# Side-chain substitutions in a minibinder against a DUF2505 domain-containing protein

The target was a DUF2505 domain-containing protein from an Anaerolineae bacterium, possibly a single domain of it.

Target sequence: MGLYNKTNPYERSHFMKIRTKDIYQADPDTVFDILTDPDFLKARAEAVGARNVQVIVEEKDGLVHITLQREIRSDAPSALKKFVPEWSPSVQKETWKVQPGGPYLGKASVEIDGVPVSARSRMKLTAGEHGGAMMLMETEFKSSVPLLGGKLASFAAETARETLKAEYTFTKKRIDG

Starting binder sequence: DKYFYLRALSGDGLKGMSEDDLLEWLADNYPEFLKASMASDLEKMVEILRKIKKEKGIDIELDFEEEQ

Co-folded model of the target and the binder:
């Protein structure tokens, strides 16, 4: 049983987790409208260095589906830098459950062409403790690559921390001025 | 889930090297091994380790542990 295995997943596993908490002065409905605006999503992706950005946002049956296609500048651990192209195609997919008056619940996945690491996120957008809005996000980075999976997942997580911070800064400025 | 690891069993200056240092050495000297690892091509990885032993006399073991 996994419950009896007290192994530290970071030390012995091919996955890493990041948790973030983003605070906004705007209310959750306003934040959600901006976070699902295709023009905003394209601008944010470009602001953190993506190119050839294409965004599709579709709403159906209380769900919002986002597909973000772009090229991202590849980065890699020193031993692997020679094996990655400068630019890698990447697809980010999100699904949000829209609940009037309730929390917005989201899931996301990111795939990067030629990079054997997957990222999957769960998101919850709610009213903030002191008004406004709060976005809670948990992202898991996994790789099953022999020898390199843990290193790849850890590197992806560290790279993602930097990107998520830049995305938050851009988003916060757009939403709260 | 399976955890793979490397260690050098022989070789001047390689025996006792950490896995990270060994991976760096492989990246510099046998980059095809890192490429095969990235592609999850275990057969190619073993083939390359056999090539290293034949070409340089260096015995590098690829092994694994299974964790549940």
């Amino acid at each position: 049983m996994g419950l009896y295995n007290k192994t530290n997943p970071y030390e012995r596993s091919h996955f890493m987790k990041i948790r973030t908490k983003d605070i906004y002065q705007a209310d959750p409905d306003t934040v959600f409208d901006i976070l699902t605006d295709p023009d905003f999503l394209k601008a944010r992706a470009e602001a953190v260095g993506a190119r050839n950005v294409q965004v599709i946002v579709e709403e159906k049956d209380g769900l919002v589906h986002i597909t973000l296609q772009r090229e991202i500048r590849s980065d890699a651990p020193s031993a692997l830098k020679k094996f990655v192209p400068e630019w890698s195609p990447s697809v980010q997919k999100e699904t949000w459950k829209v609940q009037p008056g309730g929390p917005y619940l989201g899931k996301a996945s990111v795939e990067i062409d030629g990079v054997p690491v997957s990222a999957r996120s769960r998101m919850k957008l709610t009213a903030g403790e002191h008004g406004g809005a709060m976005m809670l996000m948990e992202t898991e980075f996994k790789s099953s690559v022999p020898l390199l999976g843990g290193k790849l997942a850890s590197f992806a997580a560290e790279t993602a921390r930097e990107t998520l911070k830049a995305e938050y800064t851009f988003t916060k400025k757009r939403i709260d001025g | 889930d399976k955890y793979f690891y490397l260690r050098a069993l022989s070789g001047d200056g390689l025996k006792g090297m950490s896995e990270d240092d060994l991976l760096e050495w492989l990246a510099d000297n046998y980059p095809e091994f890192l490429k095969a690892s990235m592609a999850s091509d275990l057969e190619k990885m073993v083939e390359i380790l056999r090539k290293i032993k034949k070409e340089k006399g260096i015995d590098i073991e690829l092994d694994f542990e299974e964790e549940q």

All structures and outcomes described here were computed, not measured.

## The helical face around target Phe83

The first design combined Met38Phe in helix 2 with Ser40Asp in the following loop, and the predicted verdict was neutral. Met38 had packed against target Leu80, Pro116, Leu148 and Leu152. In a shifted pose, the rigid phenylalanine ring kept Pro116 and Leu152 but exchanged the other two for Phe83 and Val84, while Asp40 settled against target Pro146. Binder Glu24 and Pro31 lost contacts, so gains and losses may have cancelled. The starting binder remained the parent sequence.

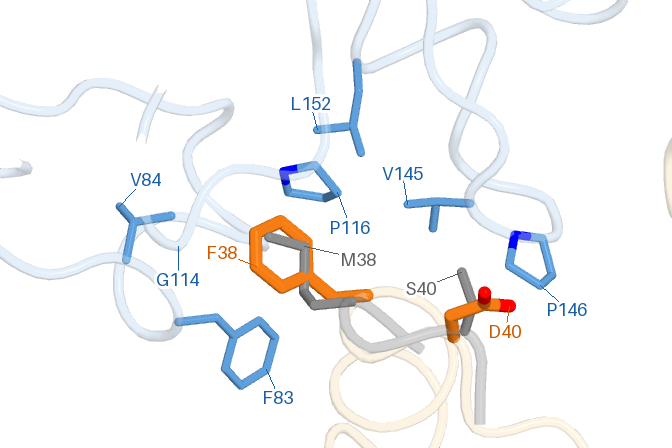
Met38Phe and Ser40Asp near target Phe83, Val84, Pro116, Pro146 and Leu152, with old side chains in gray, new ones in orange and target residues in blue. Throughout, dashed lines are the polar contacts of just the one model drawn; the text counts only contacts that most of the models share.

Pro31Leu in helix 2, paired with Gln68Arg at the C terminus, also amounted to a neutral change in predicted binding and was not retained. Leucine covered target Phe83 as proline had, one nonpolar side chain standing in for another, and Arg68 only grazed target Tyr10.

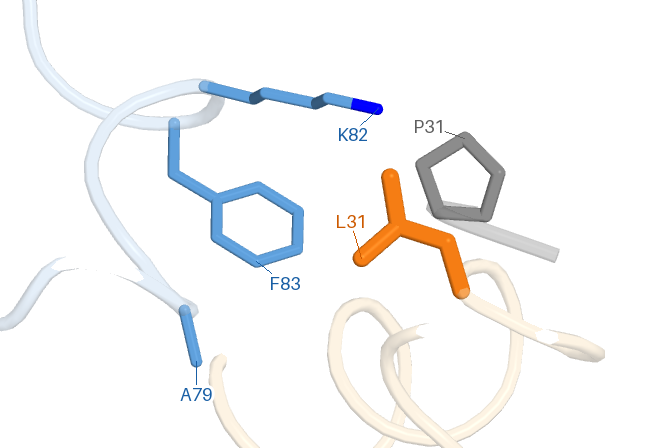
Pro31Leu beside target Ala79, Lys82 and Phe83.

The main finding for Ala27Leu, Leu42Pro and Glu67Asn was that they left the modelled interaction about as strong, and the parent sequence stood. The pose shifted, and the binder lost three contacts at these sites: the backbone hydrogen bond from Ala27 to target Lys82, the packing of Leu42 on target Pro146, and the salt bridge from Glu67 to target Arg12. Binder Leu23 newly reached target Leu147, but the contacts did not fully explain this tolerance.

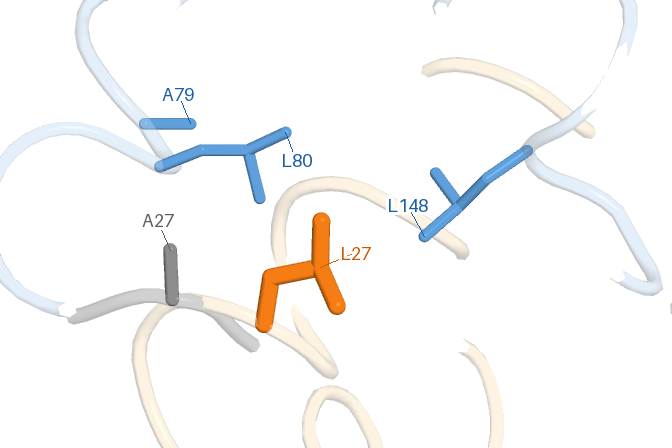
Ala27Leu with target Ala79, Leu80 and Leu148.

## Positions facing target Pro146 to Lys151

The design carrying Ser37Tyr and Glu67Ser was predicted to bind worse and was dropped. Ser37, in helix 2, had hydrogen-bonded to the backbone of target Pro146 and packed on Leu148. The variant could not be placed reliably on the target, so its contacts were unknown. Since the Glu67 salt bridge had just proved dispensable, a bulky ring in the small space at position 37 was the likelier cause.

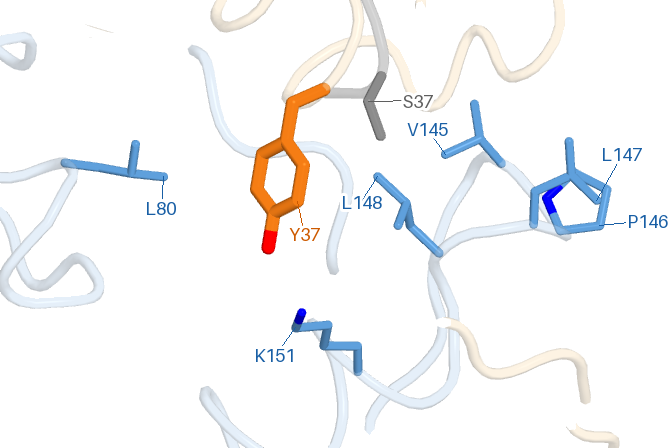
Ser37Tyr among target Leu80, Val145, Pro146, Leu147, Leu148 and Lys151.

For Leu6Phe with Glu24Pro, the computed verdict was a loss, again without a trustworthy pose, and both were discarded. Leu6, in strand 1, had packed on target Leu147, while Glu24 had hydrogen-bonded to target Ser78 and touched Ala79. Proline lacks a backbone amide hydrogen and may have disrupted helix 1, although crowding by the phenylalanine could not be excluded.

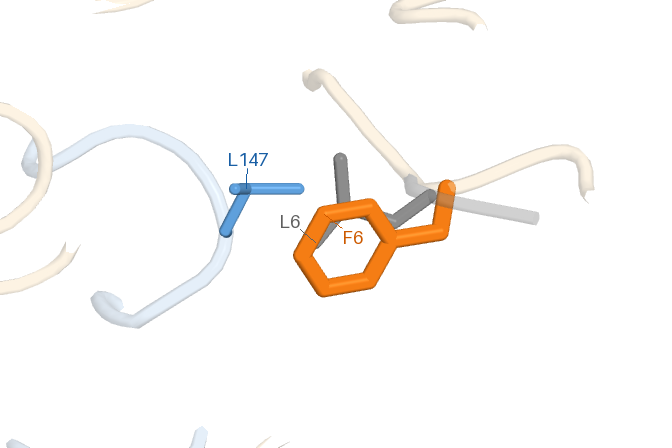
Leu6Phe beside target Leu147, with the variant laid onto the earlier design's pose.

Phe4Val, Asp20Tyr and Met45Tyr together represented a downgrade in predicted binding and were set aside. Binder Phe4 and Met45 had both packed on target Pro146 and Leu147, and Asp20 had formed a salt bridge with target Lys151. No dependable complex emerged. Shrinking one side chain over this nonpolar loop while enlarging another may have spoiled the fit, but no substitution was isolated.

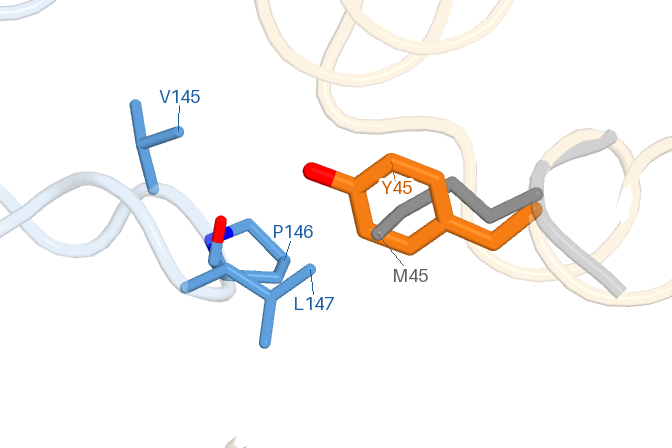
Met45Tyr near target Val145, Pro146 and Leu147, with the variant laid onto the earlier design's pose.

## Helix 1 and its neighbours

The notable point about Asp20Ser with Glu67Asp was that predicted binding hardly moved, so the parent sequence was kept. Ser20 only brushed target Lys151, and the shorter Asp67 no longer reached target Arg12. Binder Glu24 also lost its contacts. Neither salt bridge appeared essential, perhaps because exposed charges interact almost as favourably with water as with each other.

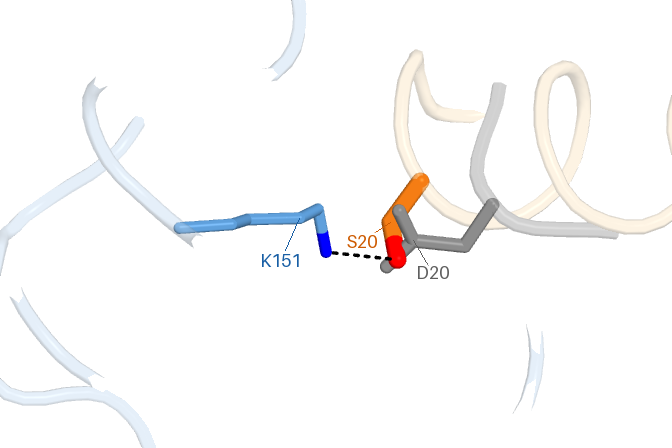
Asp20Ser opposite target Lys151.

The design with Phe4Tyr, Asp28Ser and Leu34Phe brought neither gain nor loss in modelled binding and was not pursued. Tyr4 preserved the ring packing on target Pro146 and Leu147, and Phe34 met the same target residues as leucine had: Leu80, Phe83 and Leu148. Ser28 gave up only a marginal contact with target Lys82.

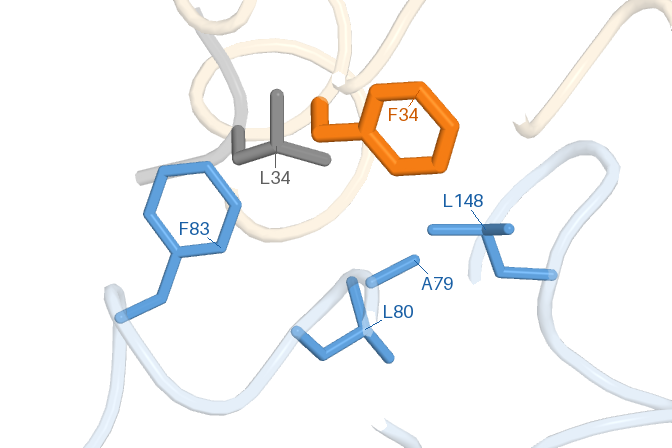
Leu34Phe against target Ala79, Leu80, Phe83 and Leu148.

Leu6Met with Glu24Arg likewise received a neutral predicted verdict, leaving the parent sequence unchanged. The flexible methionine still packed on target Leu147, whereas Arg24 only skimmed target Ser78 and Ala79. Tolerance of this charge reversal suggested that the earlier problem with Glu24Pro, if it lay at that position, concerned the backbone more than the lost hydrogen bond.

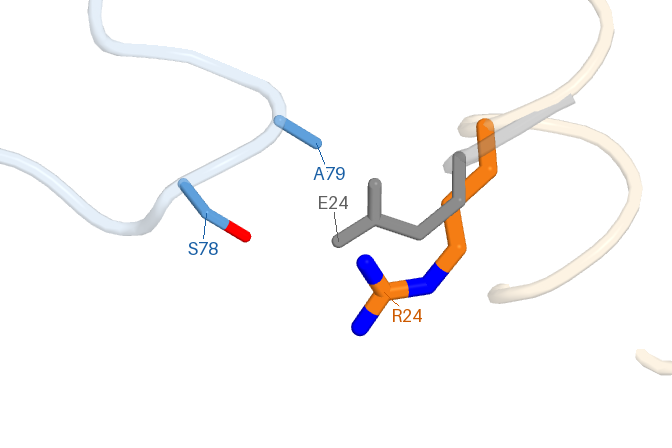
Glu24Arg beside target Ser78 and Ala79.

## Strand 1 and helix 2

Phe4Tyr, this time with Leu34Ile, amounted to an upgrade in predicted binding, and the design became the parent sequence. Tyr4 again covered target Pro146 and Leu147. Ile34 kept only target Phe83 of leucine's three partners, while binder Ala27 gained packing on the same ring and Glu24 lost its contacts. Because Phe4Tyr had already appeared in a neutral design, the branched isoleucine may have contributed by adjusting how the helices met Phe83. It was never tested alone, however, and the contacts offered no clear explanation.

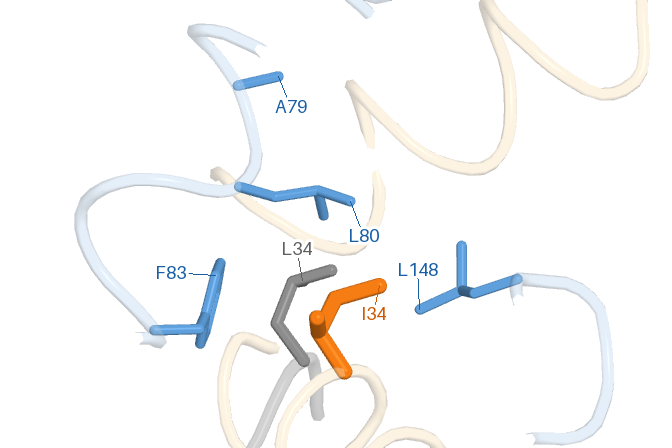
Leu34Ile with target Ala79, Leu80, Phe83 and Leu148.

The key result for Tyr3Phe with Lys35Arg was a stronger computed interaction, and both were carried forward. In the parent sequence, Tyr3 had hydrogen-bonded to the backbone of target Glu11 and packed on Arg12. Phenylalanine lost that bond but lay along target Arg12, Ser13 and His14, suggesting that the ring mattered more than its hydroxyl. Arg35 packed on target Phe83 as lysine had. Its flat guanidinium group can suit an aromatic neighbour, so either substitution could have been responsible.

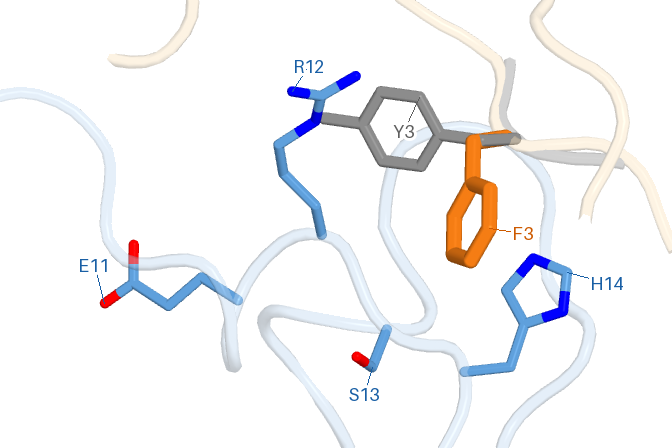
Tyr3Phe alongside target Glu11, Arg12, Ser13 and His14.

## Helical residues around target Leu147 and Leu148

The design containing Glu19Asp, Phe33Tyr and Ser37Gly was predicted to bind far worse and was rejected. It adopted a different pose, with Asp19 against target Lys151. Gly37 lost the serine's hydrogen bond to the backbone of target Pro146 and its packing on Leu148. Tyr33 took over both contacts but abandoned target Leu147, which Phe33 had covered. A hydrogen bond to the same partner was apparently no replacement for the original geometry, and glycine may also have loosened helix 2.

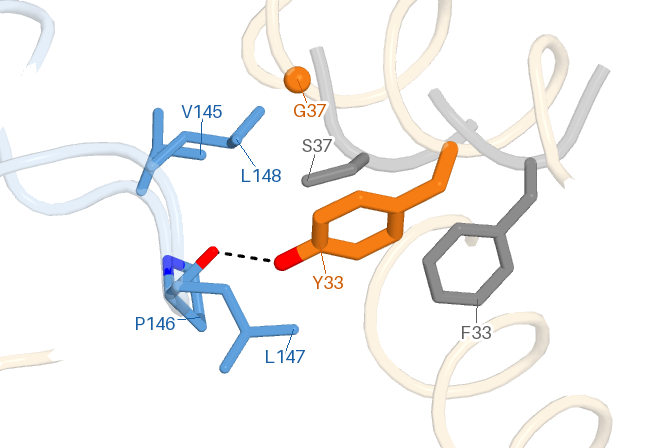
Phe33Tyr and Ser37Gly near target Val145, Pro146, Leu147 and Leu148.

For Asp1Glu with Leu23Ile, the predicted verdict was a gain, giving a new parent sequence. The longer Glu1 added a hydrogen bond to target His14, which aspartate had only packed against. In helix 1, Ile23 kept target Leu148 and Lys151 and also reached Leu147. Binder Glu19 and Ser40 gained packing on target Leu147 and Pro146 respectively, while binder Tyr4 and Leu62 lost Leu147. The branched side chain may have fitted the two target leucines better, though the new hydrogen bond could also have helped.

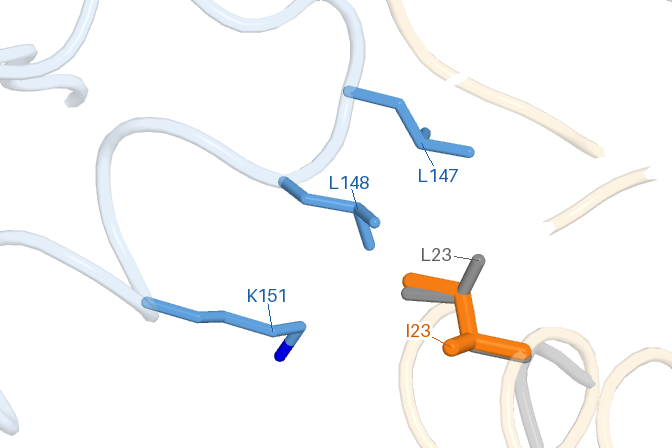
Leu23Ile against target Leu147, Leu148 and Lys151.

Leu9Val, Glu19Tyr and Leu42Val together were a further upgrade in modelled binding and entered the parent sequence. Position 9 had no steady contact before or after, and Val42 kept target Pro146. Glu19 had packed only on target Leu147, whereas Tyr19 also spanned target Thr7, Asn8, Pro9, Tyr10 and Lys151 and hydrogen-bonded to the Leu147 backbone. Binder Tyr4 regained Leu147 and formed a backbone hydrogen bond with target Asn8, while binder Phe3 exchanged target Arg12 and Ser13 for Glu11. A ring bridging two target loops was the most plausible source of the gain, although it was not isolated.

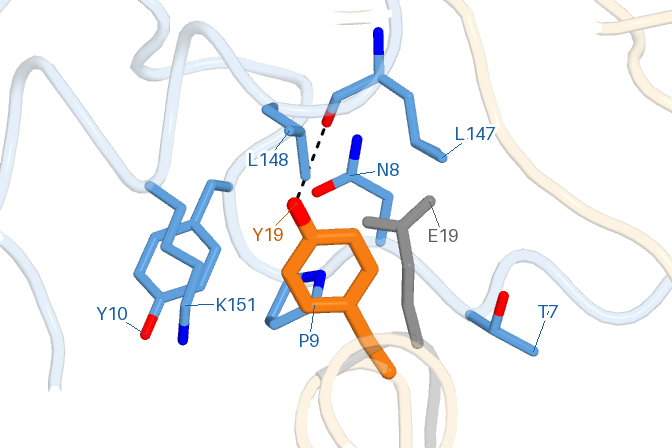
Glu19Tyr among target Thr7 to Tyr10, Leu147, Leu148 and Lys151, with the old binder laid onto the new pose.

The central result for Met38Leu with Phe64Glu was a weaker predicted interaction, and neither was adopted. Leu38 kept target Leu148 but traded Pro116 for Phe83. Methionine and the tolerated phenylalanine had both reached Pro116, so leucine may have been too short. Position 64, in strand 2, had no steady target contact in either form, but replacing its ring with a charge could have disturbed the binder's fold.

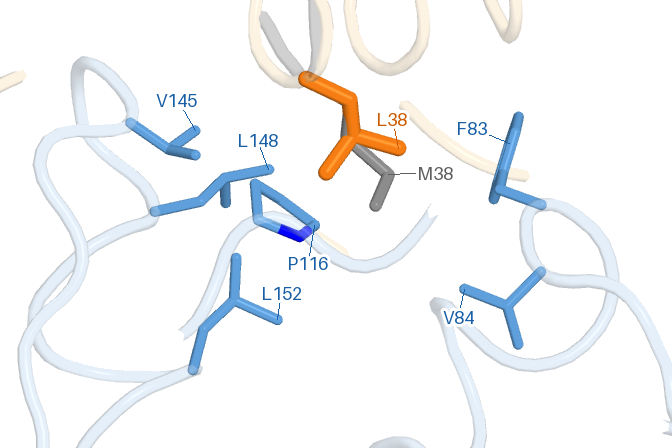
Met38Leu with target Phe83, Val84, Pro116, Leu148 and Leu152.

The design with Glu1Ala, Ile23Leu and Ser37Asp was also expected to bind worse and was dropped. Ala1 lost a faint contact with target His14, and Leu23 kept target Leu148 but released Leu147. Asp37 hydrogen-bonded to the backbone of target Leu147 and Leu148 in place of Pro146, while binder Tyr4 and Tyr19 lost their packing on Leu147. The new bonds may not have repaid the cost of placing a charge among nonpolar residues and uncovering Leu147.

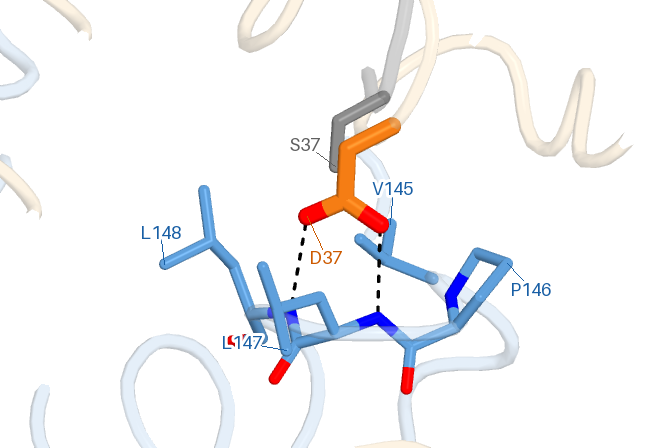
Ser37Asp beside target Val145, Pro146, Leu147 and Leu148.

## The interface as a whole

The best design carried Asp1Glu, Tyr3Phe, Phe4Tyr, Leu9Val, Glu19Tyr, Leu23Ile, Leu34Ile, Lys35Arg and Leu42Val. It was predicted to bind far better than the starting binder, with a confidently modelled interface.

Final binder sequence: EKFYYLRAVSGDGLKGMSYDDLIEWLADNYPEFIRASMASDVEKMVEILRKIKKEKGIDIELDFEEEQ

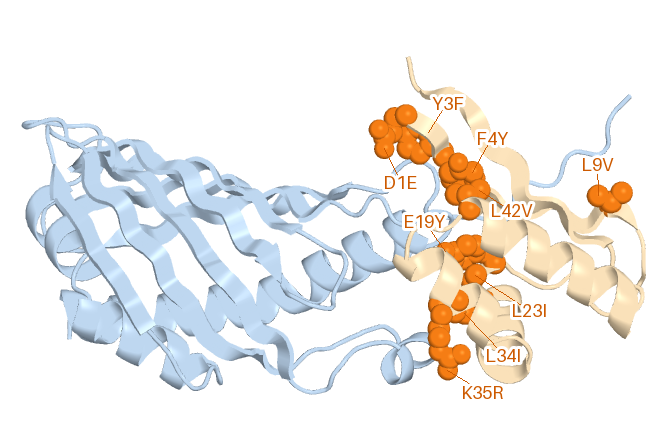
The final complex, with the target in pale blue, the binder in pale orange and the side chains that differ from the start as orange spheres.

The predictions favoured close, largely nonpolar packing around target Pro146, Leu147 and Leu148. Binder Tyr4, Leu6, Ile23, Phe33, Val42 and Met45 supplied it, along with a long side chain at position 38 that reached target Pro116. Target Phe83 formed a second centre, covered by binder Ala27, Pro31, Ile34 and Arg35. The preferred designs also had aromatic rings at binder positions 3 and 19, with Tyr19 linking the target's N-terminal loop to Leu147.

At binder position 37, the predictions favoured a small, neutral hydrogen-bond donor, since every design that replaced the serine fared worse, although always alongside other substitutions. With the same caveat, they argued against proline within helix 1, a small residue at position 4 or tyrosine at position 33 or 45, and a charge at position 64. The salt bridges to target Arg12 and Lys151 appeared less important than a snug fit around the target's nonpolar side chains.